The target is the eumetazoan protein DgyrCDS12192, possibly a single domain of it.

Target sequence: MADSITVYYTSVSSDMQLKHKQTYILNILESKKIDFTVVDIAVEPEAKEKMREILENPKAIPPQLCKGDVYLGDYEAFYDAVENSELNTFLRL

Starting nanobody, numbered sequentially along the chain: QVQLVESGGGLAQAGGSLRLSCAASGRISDGNPMAWFRQPPGKEREFVAAGIFAIDFTYYADSVKGRFTISRDNAKNTVYLQMNSLKPEDTAVYYCAANTGSRWRSRGDFDYWGQGTQVTVSS

Predicted starting complex, target first:
């Protein structure tokens, strides 16, 4: 299993809140020098199915954070972890 | 096939500005990550800036933060590097880079590279 953090996201959306959530996550990860991989589910339909399989939620939408096949959380969970200074625990670092 | 062509390099004075352009052809969109790297004389190629413009995500090497800005003109399929407050240590060959796949590792390698454009900053 890969131990890298994967951010599932979409490059195709008219939802400005969704765009903001995706950018917030990536900005925080980059500012803290945390290695990650992004996966664009608009370009890779199999990745959307993989994301939904990991989450066990057929209606899941990006952004979503995983570590290998382990679900870490969504934007709200990520945001709460940042606000509570628990990001490393949240990302299982 | 993707082709990347840099332009806009040249000679600048310290404290001056230059704007580099990278014209992309082939299957590149604002959802694909694009980046600038540079190779100073006698040194290894190093990261400068990158972005995924469809989601307004950009990031920079610490040495250029606040001085350089990466941006994109979607109509021309062109990425820019605005370089302000230039220093002699910014002297390098600047390369444009891009990926076309659905996956991209932060701080990872890029699949496509331009031929480079020389930037020389004198004191």
């Amino acid at each position: 299993m890969a131990d890298s953090i994967t951010v599932y996201y979409t490059s195709v959306s008219s939802d400005m809140q969704l765009k903001h959530k995706q950018t917030y996550i990536l900005n925080i990860l980059e500012s803290k020098k945390i290695d990650f991989t992004v996966v664009d589910i608009a370009v890779e339909p199999e990745a959307k199915e993989k994301m939904r399989e990991i989450l066990e939620n057929p209606k899941a939408i990006p952004p979503q954070l995983c570590k290998g096949d382990v679900y870490l959380g969504d934007y709200e969970a990520f945001y709460d972890a940042v606000e509570n200074s628990e990001l490393n625990t949240f990302l299982r670092l | 096939q993707v082709q990347l062509v840099e332009s806009g390099g040249g000679l600048a004075q310290a404290g001056g500005s230059l704007r580099l352009s990278c014209a992309a052809s082939g299957r590149i969109s604002d959802g694909n990550p694009m980046a600038w790297f540079r190779q100073p004389p006698g040194k290894e190629r190093e990261f400068v800036a990158a972005g995924i413009f469809a989601i307004d995500f950009t990031y920079y090497a610490d040495s250029v933060k606040g001085r350089f800005t990466i941006s994109r003109d979607n109509a021309k399929n062109t990425v820019y590097l605005q370089m302000n407050s230039l220093k002699p240590e910014d002297t390098a060959v600047y390369y444009c880079a891009a990926n076309t796949g659905s996956r991209w590792r932060s701080r990872g390698d890029f699949d496509y590279w331009g031929q480079g454009t020389q930037v020389t900053v004198s004191s």

All structures and binding outcomes here are computed predictions, and none comes from an assay.

The first candidate has threonine in place of Gly101 and glycine in place of Ser102, both in the binder's CDR3. Gly101 has no steady contact, while Ser102 pairs its backbone with target Asp40, rests against Val43 and Glu44, and hydrogen-bonds to Glu44. Predicted binding improves greatly, and this becomes the working design. Gly102 keeps only the backbone pairing, Thr101 grazes Val43 and Glu44, and binder Arg103 now packs against Glu44. Glycine may let the loop settle more easily along the target strand, though neither substitution is tested alone.

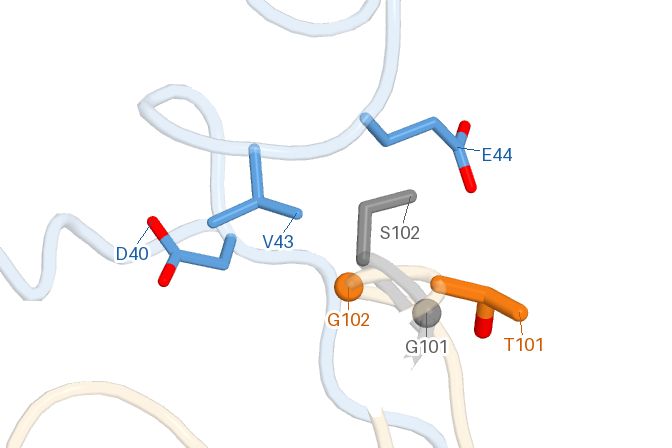
Thr101 and Gly102 near target Asp40, Val43 and Glu44, with old side chains in gray, new ones in orange and target residues in blue. In every panel, a dashed line is a polar contact in that particular model; the text goes by what most predictions agree on, which may be fewer bonds.

The next candidate puts histidine in place of Ala54 and glycine in place of Tyr59, in CDR2. Ala54 lies against target Ser11, and Tyr59 against Glu30. The pair is predicted to reduce binding sharply. His54 hydrogen-bonds to the Ser11 backbone and reaches Lys19, but Gly59 hardly meets Glu30. Losing the ring's cover of the target helix may outweigh these gains.

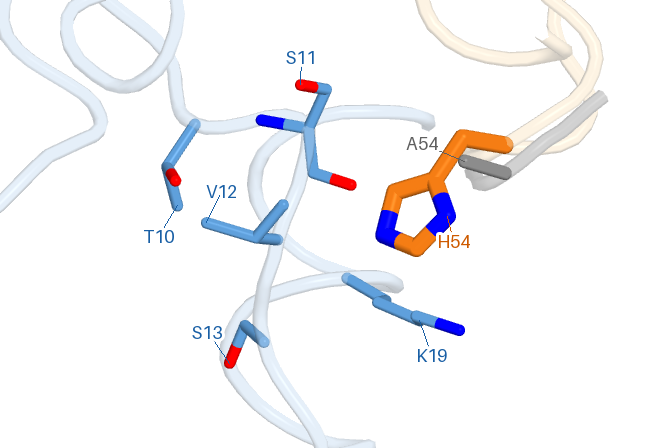
Histidine in place of Ala54, near target Ser11 and Lys19.

Asparagine in place of Ile55, arginine in place of Thr100 and leucine in place of Arg107 come next. Ile55 packs against target Tyr9 and makes a backbone hydrogen bond to Thr23, Thr100 brushes Val43, and Arg107 forms a salt bridge with Glu30. Engineered into the working design, they loosen modelled binding greatly. Asn55 trades its contacts for a bond to the Thr10 backbone, and Arg100 finds no steady partner. Leu107 still touches Glu30 but cannot pair with its charge, and binder Asp62 loses its salt bridge to target Lys33. Lost packing and lost charge pairing could both contribute.

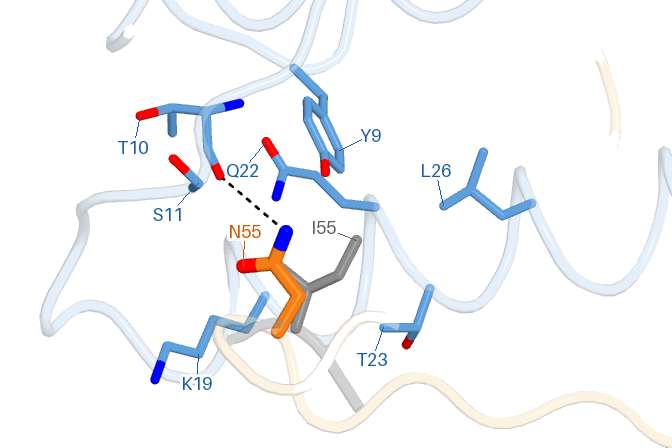
Asparagine in place of Ile55, near target Tyr9, Thr10 and Thr23.

Another candidate has lysine in place of Ala54, isoleucine in place of Arg103 and lysine in place of Ser106. Ala54 touches target Ser11, Arg103 lies on Val39 and forms a salt bridge with Glu44, and Ser106 pairs its backbone with Phe36. The set falls far short of the working design in predicted binding. Lys54 bonds to the Ser11 backbone, Ile103 keeps the packing without the charge, and Lys106 exchanges its backbone pairing for a salt bridge to Glu30. The new polar contacts apparently do not repay the losses.

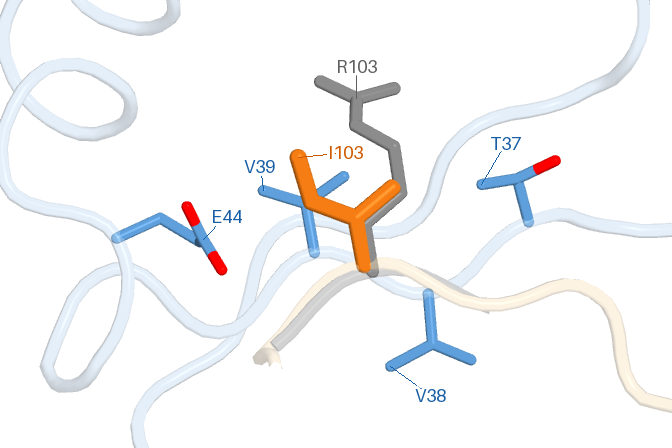
Isoleucine in place of Arg103, near target Val39 and Glu44.

Aspartate in place of Gly102 is combined with glycine in place of Arg107, altering the residues that bond to target Asp40 and Glu30. Predicted binding is much weakened. No reliable pose emerges, so contacts cannot be assigned. Plausibly, an acid sits badly near target Asp40 and Glu44, while glycine removes the partner of Glu30.

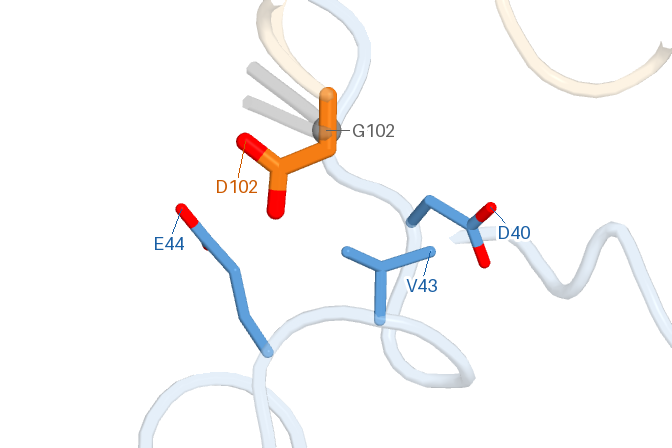
Aspartate in place of Gly102, with target Asp40, Val43 and Glu44.

The following candidate has threonine in place of Pro33, serine in place of Gly102 and leucine in place of Arg105. Pro33 grazes target Tyr9, Gly102 pairs with Asp40, and Arg105 grazes Phe36 and Thr37. These substitutions are expected to reduce binding greatly. Thr33 has no steady contact, and Leu105 remains marginal. Ser102 regains its bond to Glu44, while binder Arg103 stops packing there. This fits a preference for glycine at 102, although removing the CDR1 proline could also matter.

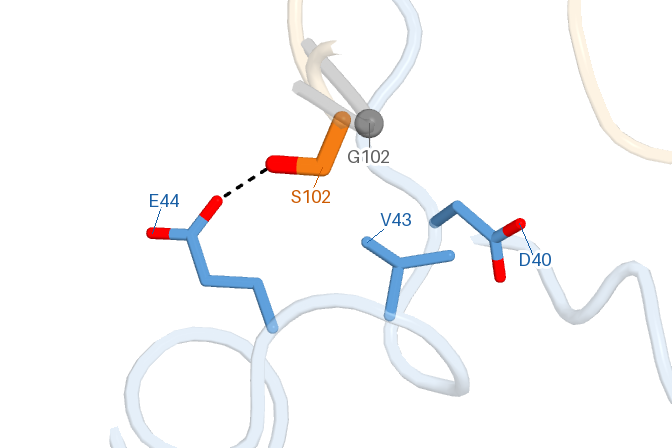
Serine in place of Gly102, near target Asp40, Val43 and Glu44.

Next are valine in place of Ile55, asparagine in place of Tyr59 and tryptophan in place of Gly102. The old residues contact target Tyr9 and Thr23, Glu30, and Asp40, respectively. Together the substitutions greatly loosen computed binding. The complex has no dependable pose. Tryptophan may crowd the backbone pairing just as both CDR2 side chains shrink.

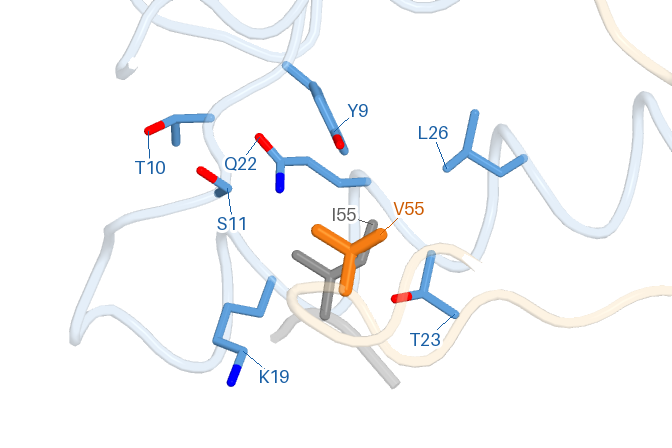
Valine in place of Ile55, with target Tyr9, Thr23 and Leu26.

Asparagine in place of Gly31 and glycine in place of Asp56 accompany serine in place of Gly102. Gly31 skims target Tyr9, Ser11 and Asp40, Asp56 forms a salt bridge with Lys19, and Gly102 pairs with Asp40. The candidate is predicted to underperform the working design. Asn31 stays peripheral and Gly56 gives up the salt bridge. Ser102 again bonds to Glu44 as binder Arg103 loses its packing there, suggesting that the two compete for it.

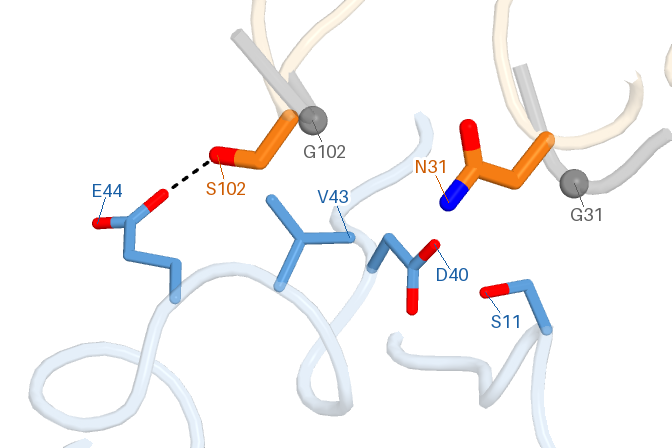
Asn31 and Ser102 near target Ser11, Asp40, Val43 and Glu44.

Serine in place of Gly102 is then paired with proline in place of Trp104. Gly102 and Trp104 make backbone hydrogen bonds with target Asp40 and Val38, and the tryptophan also packs against Val38. Modelled binding is greatly weakened. No trustworthy pose results. Proline lacks an amide hydrogen and restricts the backbone, so it probably disrupts pairing with the target strand.

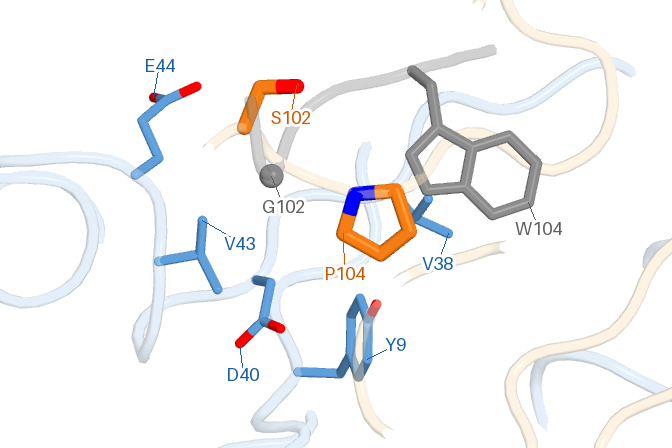
Ser102 and Pro104, laid onto the working design's pose, with target Tyr9, Val38 and Asp40.

A further candidate has leucine in place of Ile52, which packs against target Tyr9, and lysine in place of Arg103, which contacts Val39 and Glu44. The pair is predicted to reduce binding. Leu52 still meets Tyr9, but Lys103 lies on Thr37 and Val39 without bridging to Glu44. Positive charge alone may not reproduce the reach of arginine.

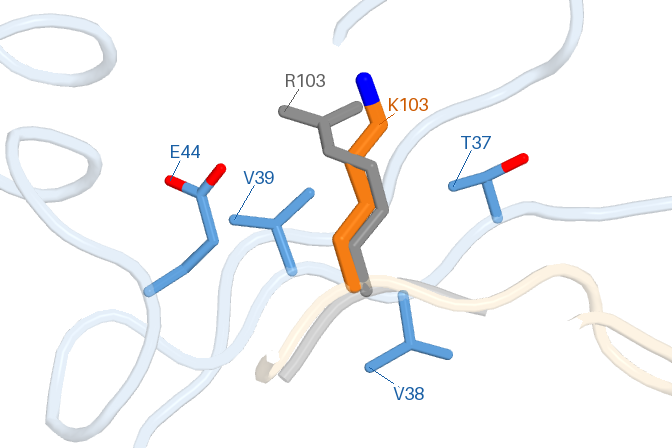
Lysine in place of Arg103, near target Thr37, Val39 and Glu44.

Tyrosine in place of Arg103 and asparagine in place of Arg107 alter the residues that form salt bridges with target Glu44 and Glu30. In the working design, they loosen predicted binding greatly. Tyr103 keeps the packing on Val39 and Glu44, while Asn107 only brushes Asp35. Removing both positive charges from this acidic surface is the likely cost.

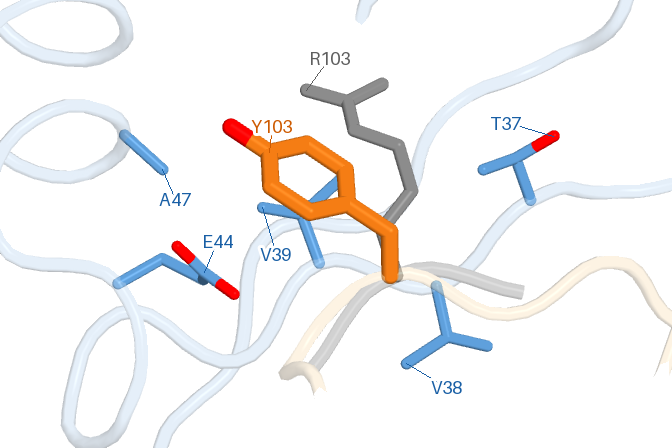
Tyrosine in place of Arg103, near target Val39, Glu44 and Ala47.

The next candidate has asparagine in place of Ile55, which contacts target Tyr9 and Thr23, and tryptophan in place of Phe57, which lies on Leu26 and Asn27. It trails the working design in computed binding. Asn55 hydrogen-bonds to Tyr9 and the Thr10 backbone, and Trp57 packs against Leu26 and Phe36 and bonds to Asn27. These polar contacts may be a poor exchange for nonpolar packing on Tyr9.

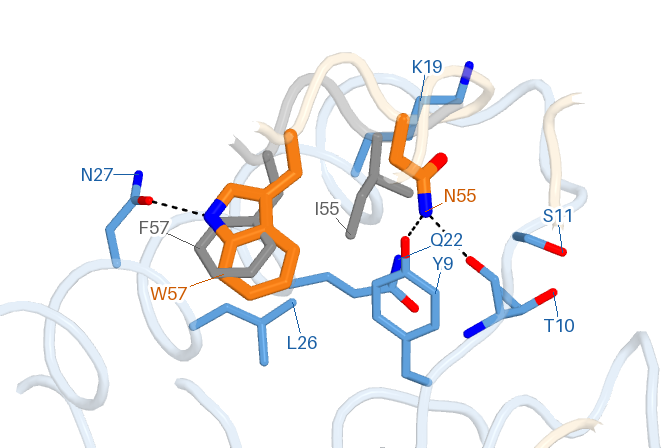
Asn55 and Trp57 near target Tyr9, Thr10, Leu26 and Asn27.

Leucine in place of Ile55 comes with isoleucine in place of Arg103, at the contacts with target Tyr9 and Thr23 and with Val39 and Glu44. Predicted binding is weakened. Leu55 reproduces the old contacts, and Ile103 keeps the packing. The missing salt bridge to Glu44 is the clearest difference, though leucine's shape may also count.

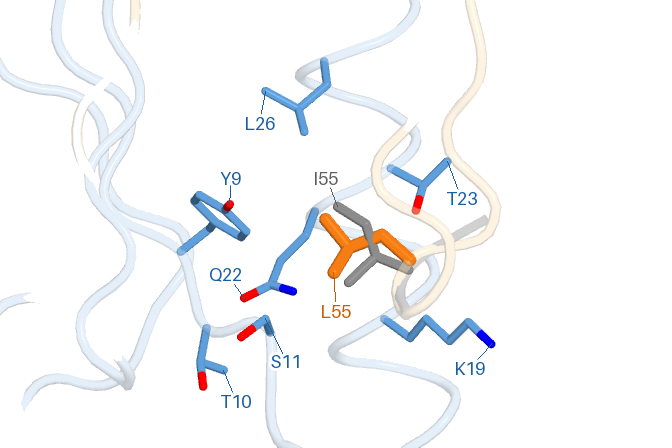
Leucine in place of Ile55, near target Tyr9 and Thr23.

Glycine in place of Asp56 is now combined with leucine in place of Ser106. Asp56 forms a salt bridge with target Lys19, and Ser106 packs and pairs its backbone with Phe36. The pair is predicted to boost binding and is carried into the working design. Gly56 only grazes Thr23, where binder Ile55 now packs instead of hydrogen-bonding. Leu106 loses the backbone pairing but lies against Glu30 and Phe36. Nonpolar contact there may be the gain, since Gly56 also appeared in a weaker candidate, but neither substitution is isolated.

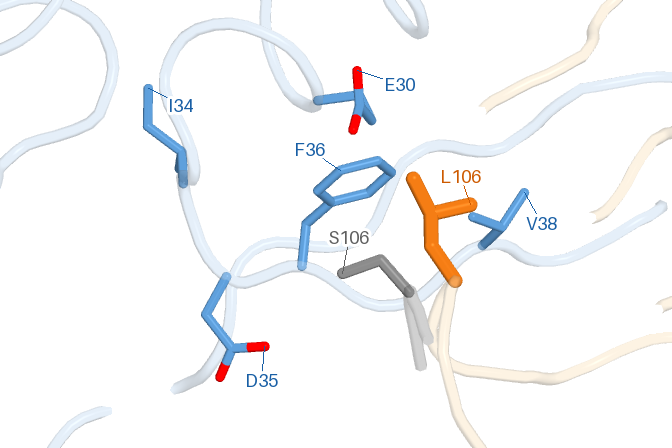
Leucine in place of Ser106, near target Glu30 and Phe36.

Phenylalanine in place of Gly56, which grazes target Thr23, is tried with tyrosine in place of Arg103, which contacts Val39 and Glu44. The substitutions loosen modelled binding. Phe56 reaches Met16 and Lys19, and Tyr103 extends its packing to Ala47. The added surface apparently does not offset losing the Glu44 salt bridge and the packing of binder Trp104 on target Tyr9.

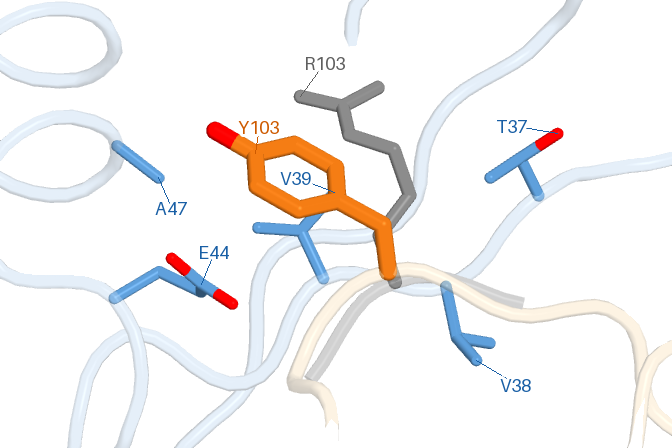
Tyrosine in place of Arg103, with target Val39, Glu44 and Ala47.

Phenylalanine in place of Gly56 is also tried with arginine in place of Phe57. Gly56 skims target Thr23, while Phe57 covers Leu26 and Asn27. The set is predicted to underperform the working design by a wide margin. The pose shifts, Phe56 has no steady contact, Arg57 hardly reaches Asn27, and binder Ile52 and Ile55 leave target Tyr9. A ring at 57 probably helps anchor CDR2 on the helix.

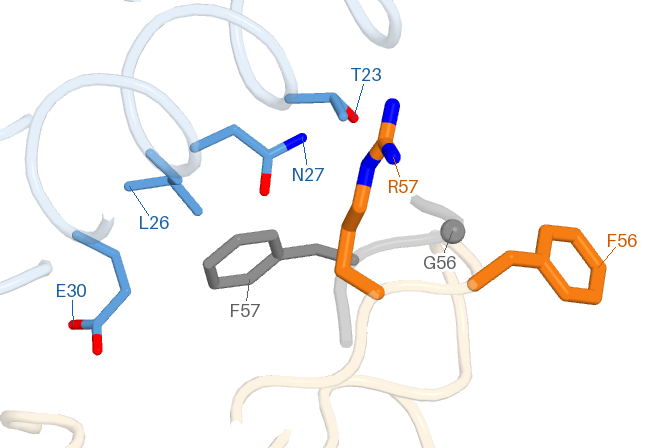
Phe56 and Arg57 with target Thr23, Leu26, Asn27 and Glu30.

Another candidate has tyrosine in place of Phe57, isoleucine in place of Asn99 and tyrosine in place of Trp104. Phe57 lies on target Leu26 and Asn27, Asn99 has no steady contact, and Trp104 packs against Tyr9 and Val38 and pairs with the Val38 backbone. Predicted binding improves, and all three enter the working design. Tyr57 adds packing on Thr23 and a hydrogen bond to the Leu26 backbone, Tyr104 adds a hydrogen bond to Tyr9, and Ile99 has no steady partner. Adding hydroxyls while keeping aromatic packing may explain the gain. Binder Arg103 loses its contacts with Glu44, so that salt bridge seems dispensable here.

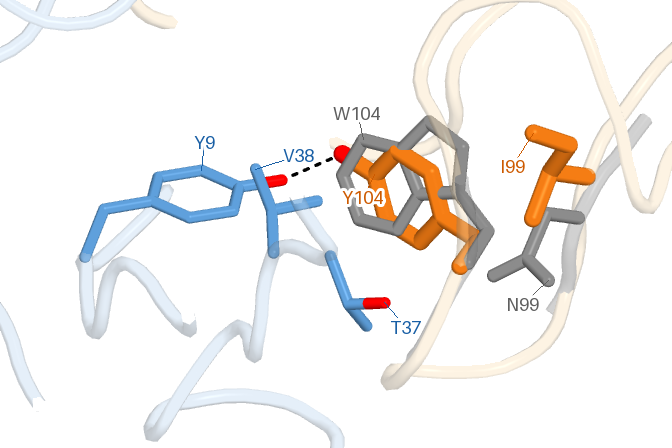
Ile99 and Tyr104, with target Tyr9, Thr37 and Val38.

Leucine in place of Ile52, aspartate in place of Thr100 and leucine in place of Arg107 follow. Ile52 packs against target Tyr9, Thr100 brushes Val43, and Arg107 forms a salt bridge with Glu30 close to the like-charged Lys33. The set is expected to reduce binding greatly. No reliable pose is found. Losing the partner of Glu30 and adding an acid near an acidic surface are both plausible causes.

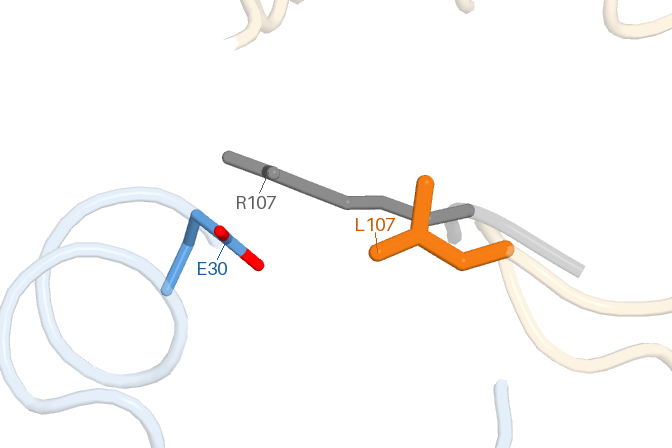
Leucine in place of Arg107, with target Glu30.

The best design overall carries Gly56, Tyr57, Ile99, Thr101, Gly102, Tyr104 and Leu106. It has a confidently modelled interface and is predicted to bind far better than the starting nanobody.

Its sequence: QVQLVESGGGLAQAGGSLRLSCAASGRISDGNPMAWFRQPPGKEREFVAAGIFAIGYTYYADSVKGRFTISRDNAKNTVYLQMNSLKPEDTAVYYCAAITTGRYRLRGDFDYWGQGTQVTVSS

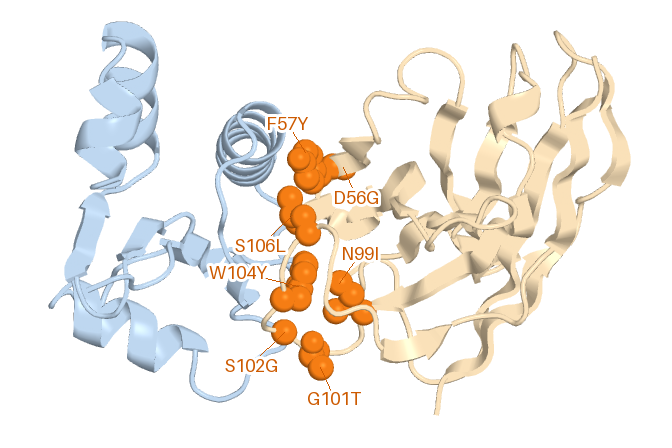
The whole complex, with the target in pale blue, the binder in pale orange and side chains that differ from the start as orange spheres.

The predictions favor a binder whose CDR3 runs along the target strand, with the backbones of Gly102 and Tyr104 paired to target Asp40 and Val38. They favor nonpolar packing on target Tyr9 from Ile52 and Ile55, joined by the ring and hydroxyl of Tyr104. On the target helix, the preferred side chains are aromatic, with Tyr57 over Thr23, Leu26 and Asn27, and Tyr59 on Glu30. Binder Leu106 covers target Glu30 and Phe36, while Arg107 and Asp62 pair with the charges of target Glu30 and Lys33. Arginine also remains preferred at binder position 103, against target Val39, even without its salt bridge.

The predictions disfavor candidates with a side chain at binder position 102, proline at 104, asparagine at 55, larger residues at 54, loss of the ring at 57 or 59, or replacement of Arg103 or Arg107. Because every substitution was made alongside others, these preferences are inferences from combinations.